Substitutions in a minibinder against a GTP 3',8-cyclase

The target was GTP 3',8-cyclase from Planctomycetota.

Target sequence: MVELTPRAADAPRPSGPTGELIDGCGRRIDHLRLSVTSRCDLRCCYCLPRGGHTRPRDPLLTDRQRVEFVAFLHERYGLSKVRITGGEPLVYRNTVALVSALKRTVPKVELAMTTNARLLYHHGFDLLRAGLDRVNVSLDSLDPVRYRRLTGGVLEPVLEGIRSALFLGFPPPRINTVVLRDLNDKEIVSLAEWALEQGLEIRFLEVMPIGPAAEHNRRHFVPAADIRSRLEERFDLTPLPREHGETASRFRARSRRTGRSGVVGVIAPVTEPFCGQCRRIRLTAEGRLYPCLLDSRFADMRDAWKGGRFDPAVAADLLERAVAGKAPQGGRQFVTMSTLGG

Starting binder sequence: DDDDDDDRREIERLIDELESAFFRHYGRNPGRRGKSEEELERQFRELKSLLDDDKYQEFFRHAFLMMDEYVDPEDQDEIERILRKIFKLLMRRR

The predicted pose of the binder on its target:
Amino acid sequence: MVELTPRAADAPRPSGPTGELIDGCGRRIDHLRLSVTSRCDLRCCYCLPRGGHTRPRDPLLTDRQRVEFVAFLHERYGLSKVRITGGEPLVYRNTVALVSALKRTVPKVELAMTTNARLLYHHGFDLLRAGLDRVNVSLDSLDPVRYRRLTGGVLEPVLEGIRSALFLGFPPPRINTVVLRDLNDKEIVSLAEWALEQGLEIRFLEVMPIGPAAEHNRRHFVPAADIRSRLEERFDLTPLPREHGETASRFRARSRRTGRSGVVGVIAPVTEPFCGQCRRIRLTAEGRLYPCLLDSRFADMRDAWKGGRFDPAVAADLLERAVAGKAPQGGRQFVTMSTLGG
Amino acid sequence: DDDDDDDRREIERLIDELESAFFRHYGRNPGRRGKSEEELERQFRELKSLLDDDKYQEFFRHAFLMMDEYVDPEDQDEIERILRKIFKLLMRRR
Repeated sequence: MVELTPRAADAPRPSGPTGELIDGCGRRIDHLRLSVTSRCDLRCCYCLPRGGHTRPRDPLLTDRQRVEFVAFLHERYGLSKVRITGGEPLVYRNTVALVSALKRTVPKVELAMTTNARLLYHHGFDLLRAGLDRVNVSLDSLDPVRYRRLTGGVLEPVLEGIRSALFLGFPPPRINTVVLRDLNDKEIVSLAEWALEQGLEIRFLEVMPIGPAAEHNRRHFVPAADIRSRLEERFDLTPLPREHGETASRFRARSRRTGRSGVVGVIAPVTEPFCGQCRRIRLTAEGRLYPCLLDSRFADMRDAWKGGRFDPAVAADLLERAVAGKAPQGGRQFVTMSTLGG
Repeated sequence: DDDDDDDRREIERLIDELESAFFRHYGRNPGRRGKSEEELERQFRELKSLLDDDKYQEFFRHAFLMMDEYVDPEDQDEIERILRKIFKLLMRRR
């Protein structure tokens, strides 16, 4: 846990003609992962160790501070997308109000959410009306027993949340599945078949060696090549063009069993890293800015508020120094996924 | 069964309430954005048809467009409450 305090001459300021935020490797940064809480209503084996969540030691940012920071990023650097995360963002009681405030303040910024969807039935209508643009849903198994074993939770509310999002007219949720050797890796094909039947894009992720679960995750690791091989057992896969900054390798998939077609993806941060094209920074619920998911270095953005008043010059200095030191690959020290947001 | 009939009657009541709310808000500023009462009537008939045909995604999409077009933002809470009740009842029947 190392706070970033670069020397004054170590990091050049952004020099783009539009005030773009450019890191030390020349990568443009215009996406934010915004964690609103470290709390989660699940205990996923790959995220938290047995025994519960860690308590944050620092005060949480207020929603006003979050809105001020996002507005600052948009006005100064052309921030184009915010992904609301957390542990689980829907356990944060003010999430709907925060989405509304963000959409009012920065209406041109795309607002997405990554959620386990267990509370999406209860909040989906209000999230849509508040201006949430898109939902990604974490779903690691369609077997109720395996789902409970992997997450500690109950599957049916997740499925209800997905159905309600479709019912209300959200763009079809994208499904994210973390693949774990000997736990759910035999389910890859059936999950993909289900997603095609439902008209949903599904993405399969390599589990990352981060946080307190790093040893567990190394033991249960399945490389992207093996994920693709499992998919090829059932599907004809045709590569799709990769959009700029996209983390997934996407394919048009046609099931040889059913004839159904759709999109599947593989996200391979371990075996096929994409940090060289990364457009993202992460802000924790406590105000720690991380330039990279796999890097323990951070800037404490709370220093940009003095007496409750936001200072954009201080924010710019902290932010630009933090991104100038962004590694092409991640570091070795990690925080939990509940802290960084998924 | 009796729960399905109760839900159906409640949805019908909420649709009537929704129609009344749309026309009340239209009546506070008639001709707003060049929209006529006849156009609102036609759009509401289409909205009801979507629901009768179980086209729920199109129903909510159409209702939200009508709300943004015919109802001032400060007055949308009433219509949103009615639509939320309809949504909850429709999801319960699934």

All structures and outcomes reflect how a computational model saw the interface, and none came from an experiment.

The first mutant combined F60->A in binder helix 3 with L90->K in helix 4. Both original residues touched target F167. After these substitutions, the binder likely bound far more loosely than the starting design, which remained the template (the best design so far). No reliable pose emerged. Shrinking one hydrophobic neighbor of F167 and charging another probably left its ring poorly covered.

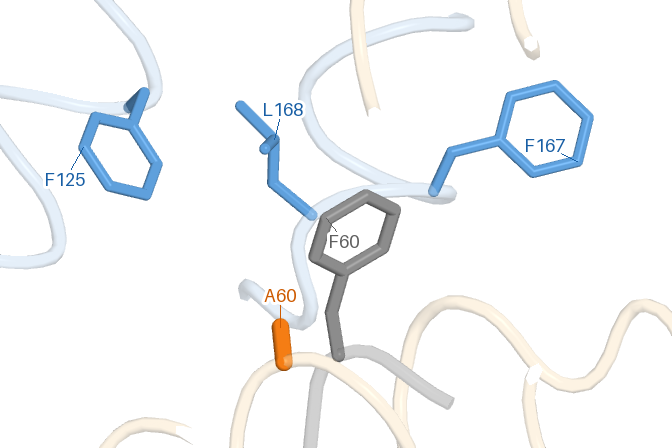
F60->A near target F125, F167 and L168, with the old side chain gray, the new one orange and target residues blue. These views use one predicted model apiece and draw its polar contacts as dashes; the text goes by what most predictions agree on, which may be fewer bonds.

D68->E lengthened a helix 3 residue that formed a salt bridge with target R129, while F87->I replaced a helix 4 ring contacting target Y121, F125, S164, F167 and L168. With these swapped in, the design ended up a weaker predicted binder. The pose shifted, E68 had no lasting contact, and I87 reached only L168. Isoleucine may have been too small to span this largely aromatic surface.

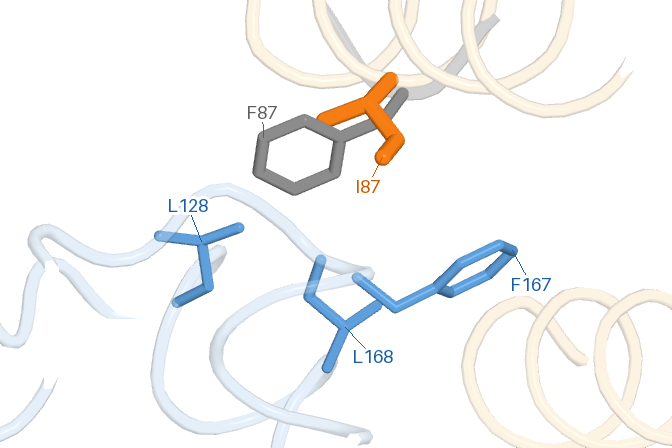
F87->I near target L128, F167 and L168, with the old binder overlaid on the new pose.

F60->K was paired with R84->H in helix 4. F60 lay against target F167, and R84 against target F125 while forming a salt bridge with D126. The model estimated that the pair greatly diminished binding. It could not place the binder reliably. Lysine, like alanine, probably replaced the nonpolar ring poorly, and the shorter, mostly neutral histidine was unlikely to preserve the salt bridge.

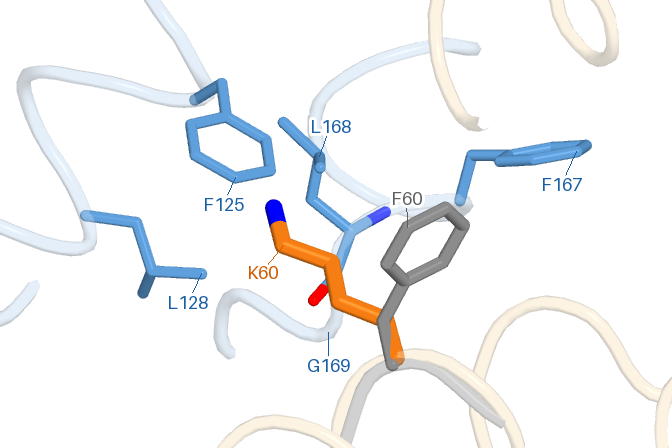
F60->K near target F125, L128, F167, L168 and G169, with the mutant overlaid on the earlier pose.

Q57->Y altered a helix 3 residue touching target G169, and R94->I altered the binder's C-terminal residue, which touched target F167. The predicted verdict was reduced binding. Y57 still met G169, and I94 reached both R163 and F167, so the contacts did not explain the decline.

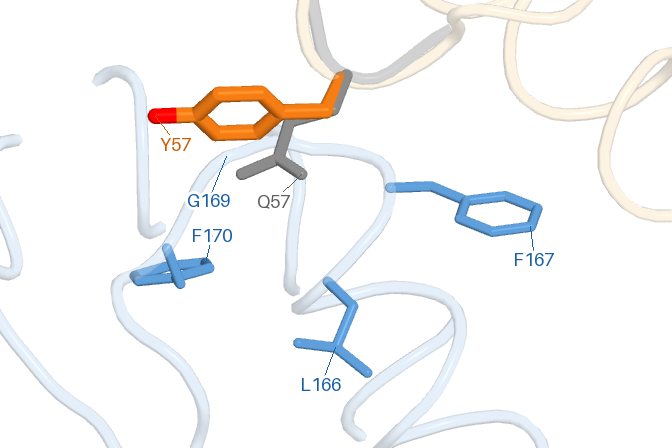
Q57->Y near target L166, F167, G169 and F170.

E46->R changed a helix 2 residue with no persistent target contact, and M91->F changed a helix 4 residue touching target Y121, S164 and F167. Together they yielded a binder predicted to grip more firmly, which became the template. F91 kept methionine's partners and added E160 and R163, while R46 made no lasting contact. The broad ring plausibly filled this site better, although it was not tested alone.

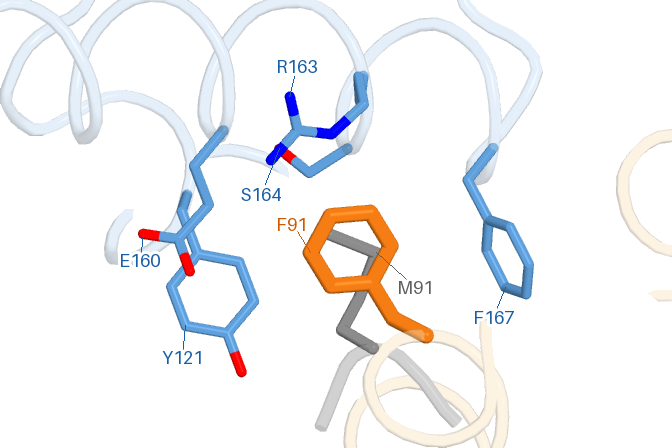
M91->F near target Y121, E160, R163, S164 and F167.

Q57->W and F64->D both fell in helix 3. In the new template, Q57 touched target L166 and G169 and hydrogen-bonded to the L166 backbone, while F64 rested against target F125, L128 and R129. After these substitutions, the binder likely bound much more loosely. No dependable pose was found. Aspartate would put a charge against hydrophobic side chains, and bulky tryptophan might not preserve the hydrogen bond.

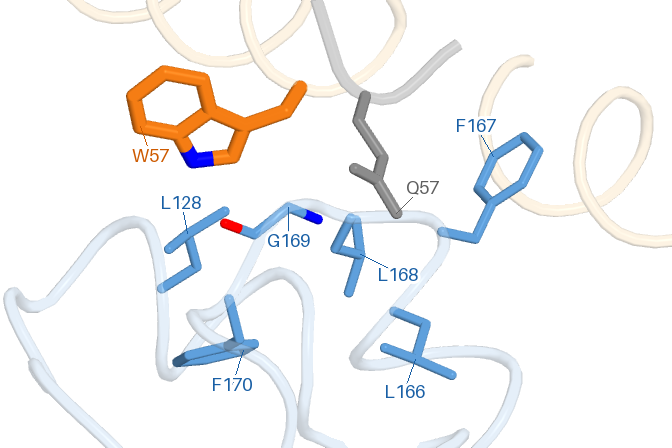
Q57->W near target L128, L166, F167, L168, G169 and F170.

D68->T replaced the salt-bridge partner of target R129, and L83->A shortened a helix 4 residue touching target F125. Swapping in both left a weaker predicted binder. T68 made no stable contact, although A83 still reached F125. The missing charge pair, thinner hydrophobic cover or both may have been responsible.

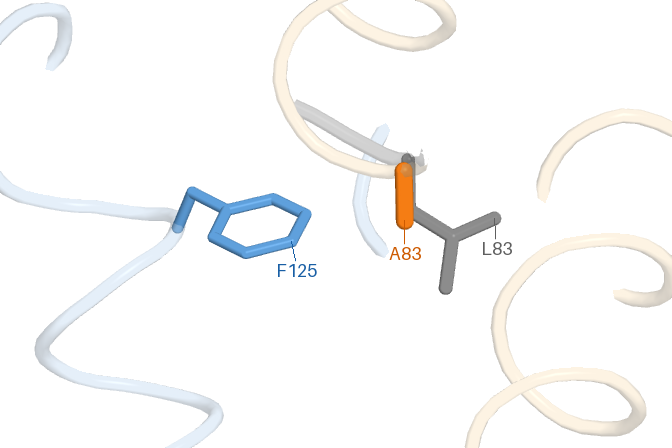
L83->A near target F125.

S20->E changed a helix 1 residue that had no regular contact with the target. The model estimated that binding was essentially unchanged, and the template stayed the same. E20 did not engage the target either, consistent with a position away from the interface.

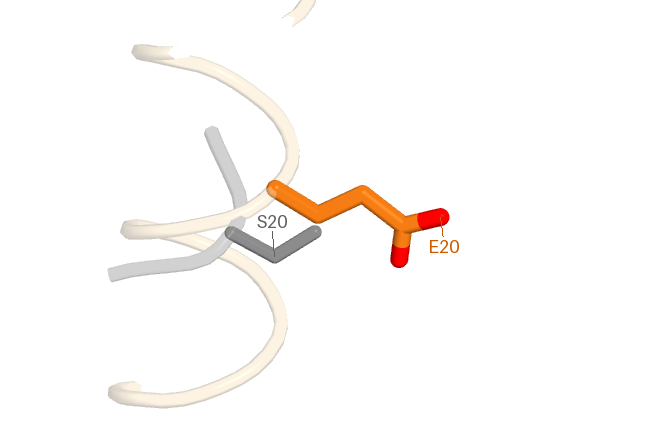
S20->E, with no target residue close enough to draw.

R33->Y changed a binder loop residue that also lacked a persistent target contact. The predicted verdict was improved binding, and this mutant became the template. Y33 formed no lasting contact, so the interface offered no explanation. An indirect effect on the binder's fold was one possibility.

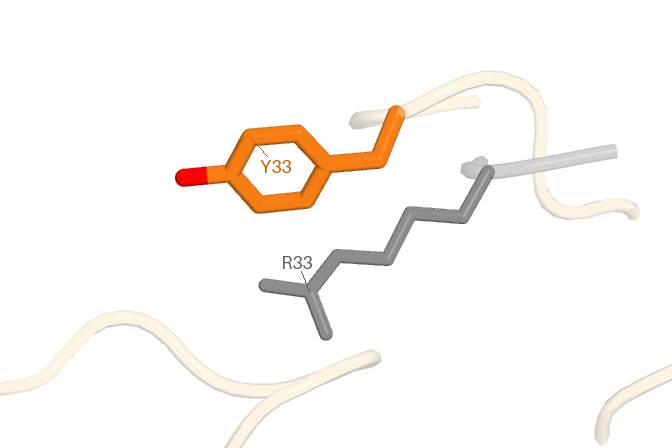
R33->Y, with no target residue close enough to draw.

F64->R replaced the ring lying against target F125, L128 and R129. It yielded a binder predicted to grip far less firmly than the template. The model found no convincing pose, showing that a change here alone could disrupt the predicted complex. Together with the aspartate mutant, this suggested that the hydrophobic site tolerated neither charge. Arginine might also have been repelled by R129.

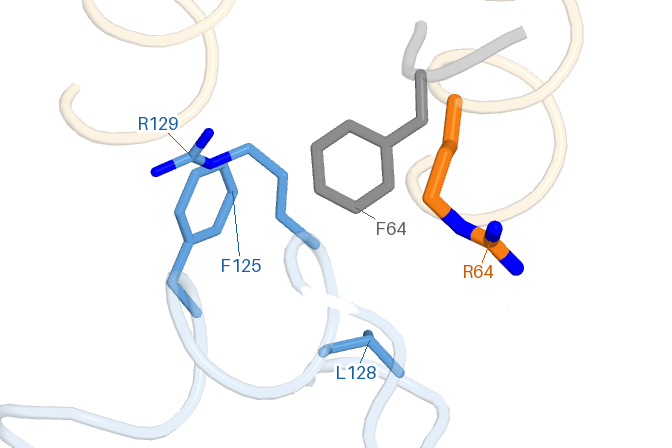
F64->R near target F125, L128 and R129.

D68->G and L83->V revisited the binder residues that paired with target R129 and touched target F125, respectively. After these substitutions, the binder likely bound far more loosely. G68 had no stable contact, and although V83 still met F125, binder F60 lost the contact it had with that ring in the template. Beyond removing the salt bridge, the pair may have loosened the helices, since glycine and valine favor helices less than the residues they replaced.

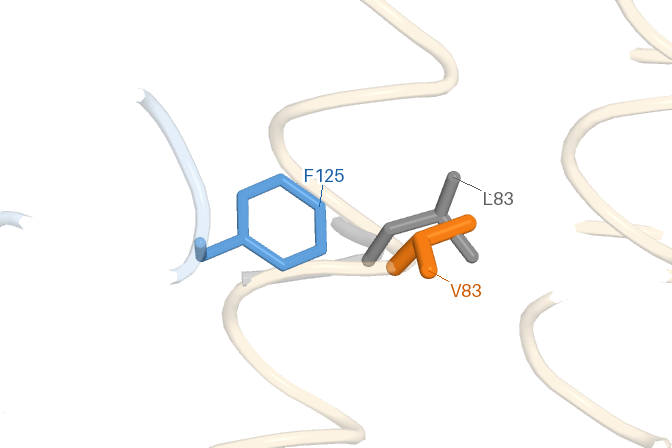
L83->V near target F125.

Y56->H changed a helix 3 residue touching target F167, and E80->L changed a helix 4 residue salt-bridged to target R129. With these swapped in, the design ended up a stronger predicted binder and became the template. H56 kept the F167 contact and hydrogen-bonded to its backbone, while L80 lay against R129. Binder Q57 gained a hydrogen bond to the F167 backbone and a contact with L168. However, binder F87 lost S164, and binder R94 came close to the similarly charged target R163. The new hydrogen bonds and nonpolar contact may have outweighed these costs and the lost salt bridge, but neither substitution could be credited separately.

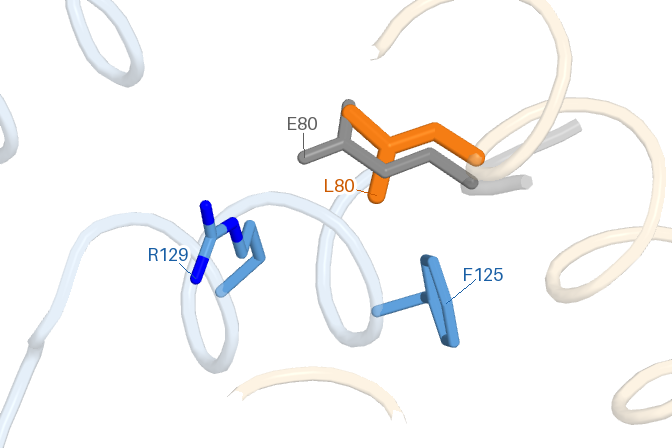
E80->L near target F125 and R129.

L90->P and F91->M altered adjacent helix 4 residues. L90 touched target F167, and F91 touched Y121, E160, R163, S164 and F167. The model estimated that the pair sharply diminished binding. No reliable pose remained. Because the starting design had docked with methionine at 91, the helix-breaking proline seemed the likelier cause.

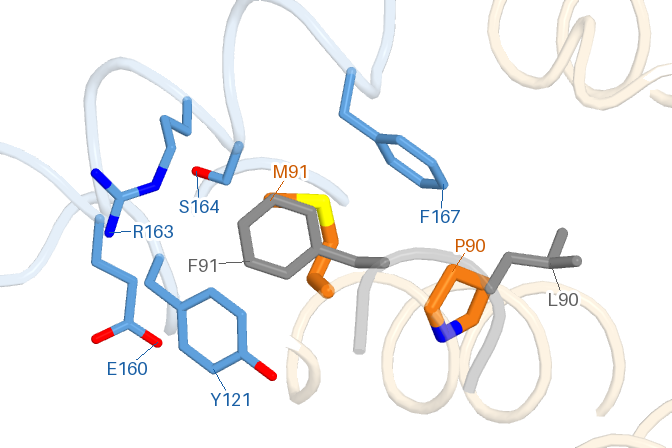
F91->M and L90->P near target Y121, E160, R163, S164 and F167.

D68->Y and Q76->T replaced two binder residues that engaged target R129, D68 through a salt bridge and Q76, in helix 4, through a hydrogen bond. The predicted verdict was greatly reduced binding. Neither new residue held a target contact, and binder H56 and Q57 lost their hydrogen bonds to the F167 backbone. Releasing R129 may therefore have disturbed the wider interface.

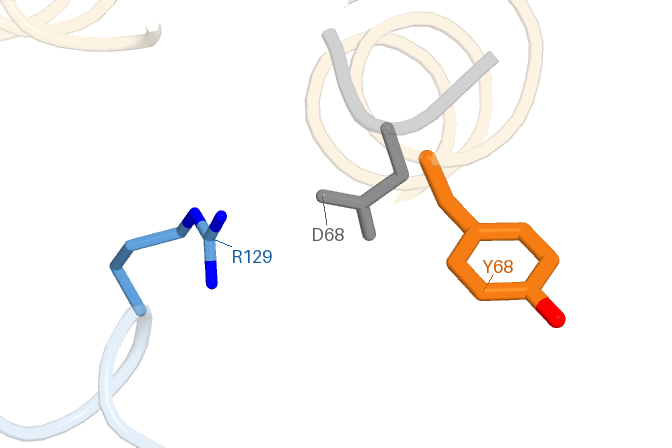
D68->Y near target R129.

The best design carried R33->Y, E46->R, Y56->H, E80->L and M91->F. It had a confidently modelled interface and was predicted to bind far better than the starting design.

Final binder sequence: DDDDDDDRREIERLIDELESAFFRHYGRNPGRYGKSEEELERQFRRLKSLLDDDKHQEFFRHAFLMMDEYVDPEDQDEILRILRKIFKLLFRRR

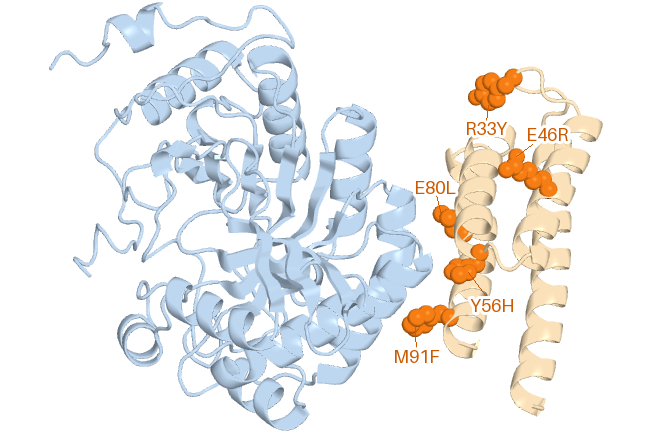
The final complex, with the target pale blue, the binder pale orange and side chains that differ from the start as orange spheres.

Overall, the predictions favored large hydrophobic side chains on binder helices 3 and 4, covering the target surface around Y121, F125, L128 and F167. The preferred designs had phenylalanine at 60, 64, 87 and 91 and leucine at 83 and 90. Around this core, they had H56 and Q57 hydrogen-bonding to the target backbone at L166 and F167, R84 pairing with target D126, and D68, Q76 and L80 offering target R129 a charge, a hydrogen bond and a nonpolar surface. Every replacement of D68 lost the salt bridge, even glutamate. The predictions argued against charged or smaller residues in the hydrophobic core, aromatic residues at 57, and proline or glycine in the contacting helices. Most of these preferences rested on paired substitutions, and only the sensitivity of F64 was shown in isolation.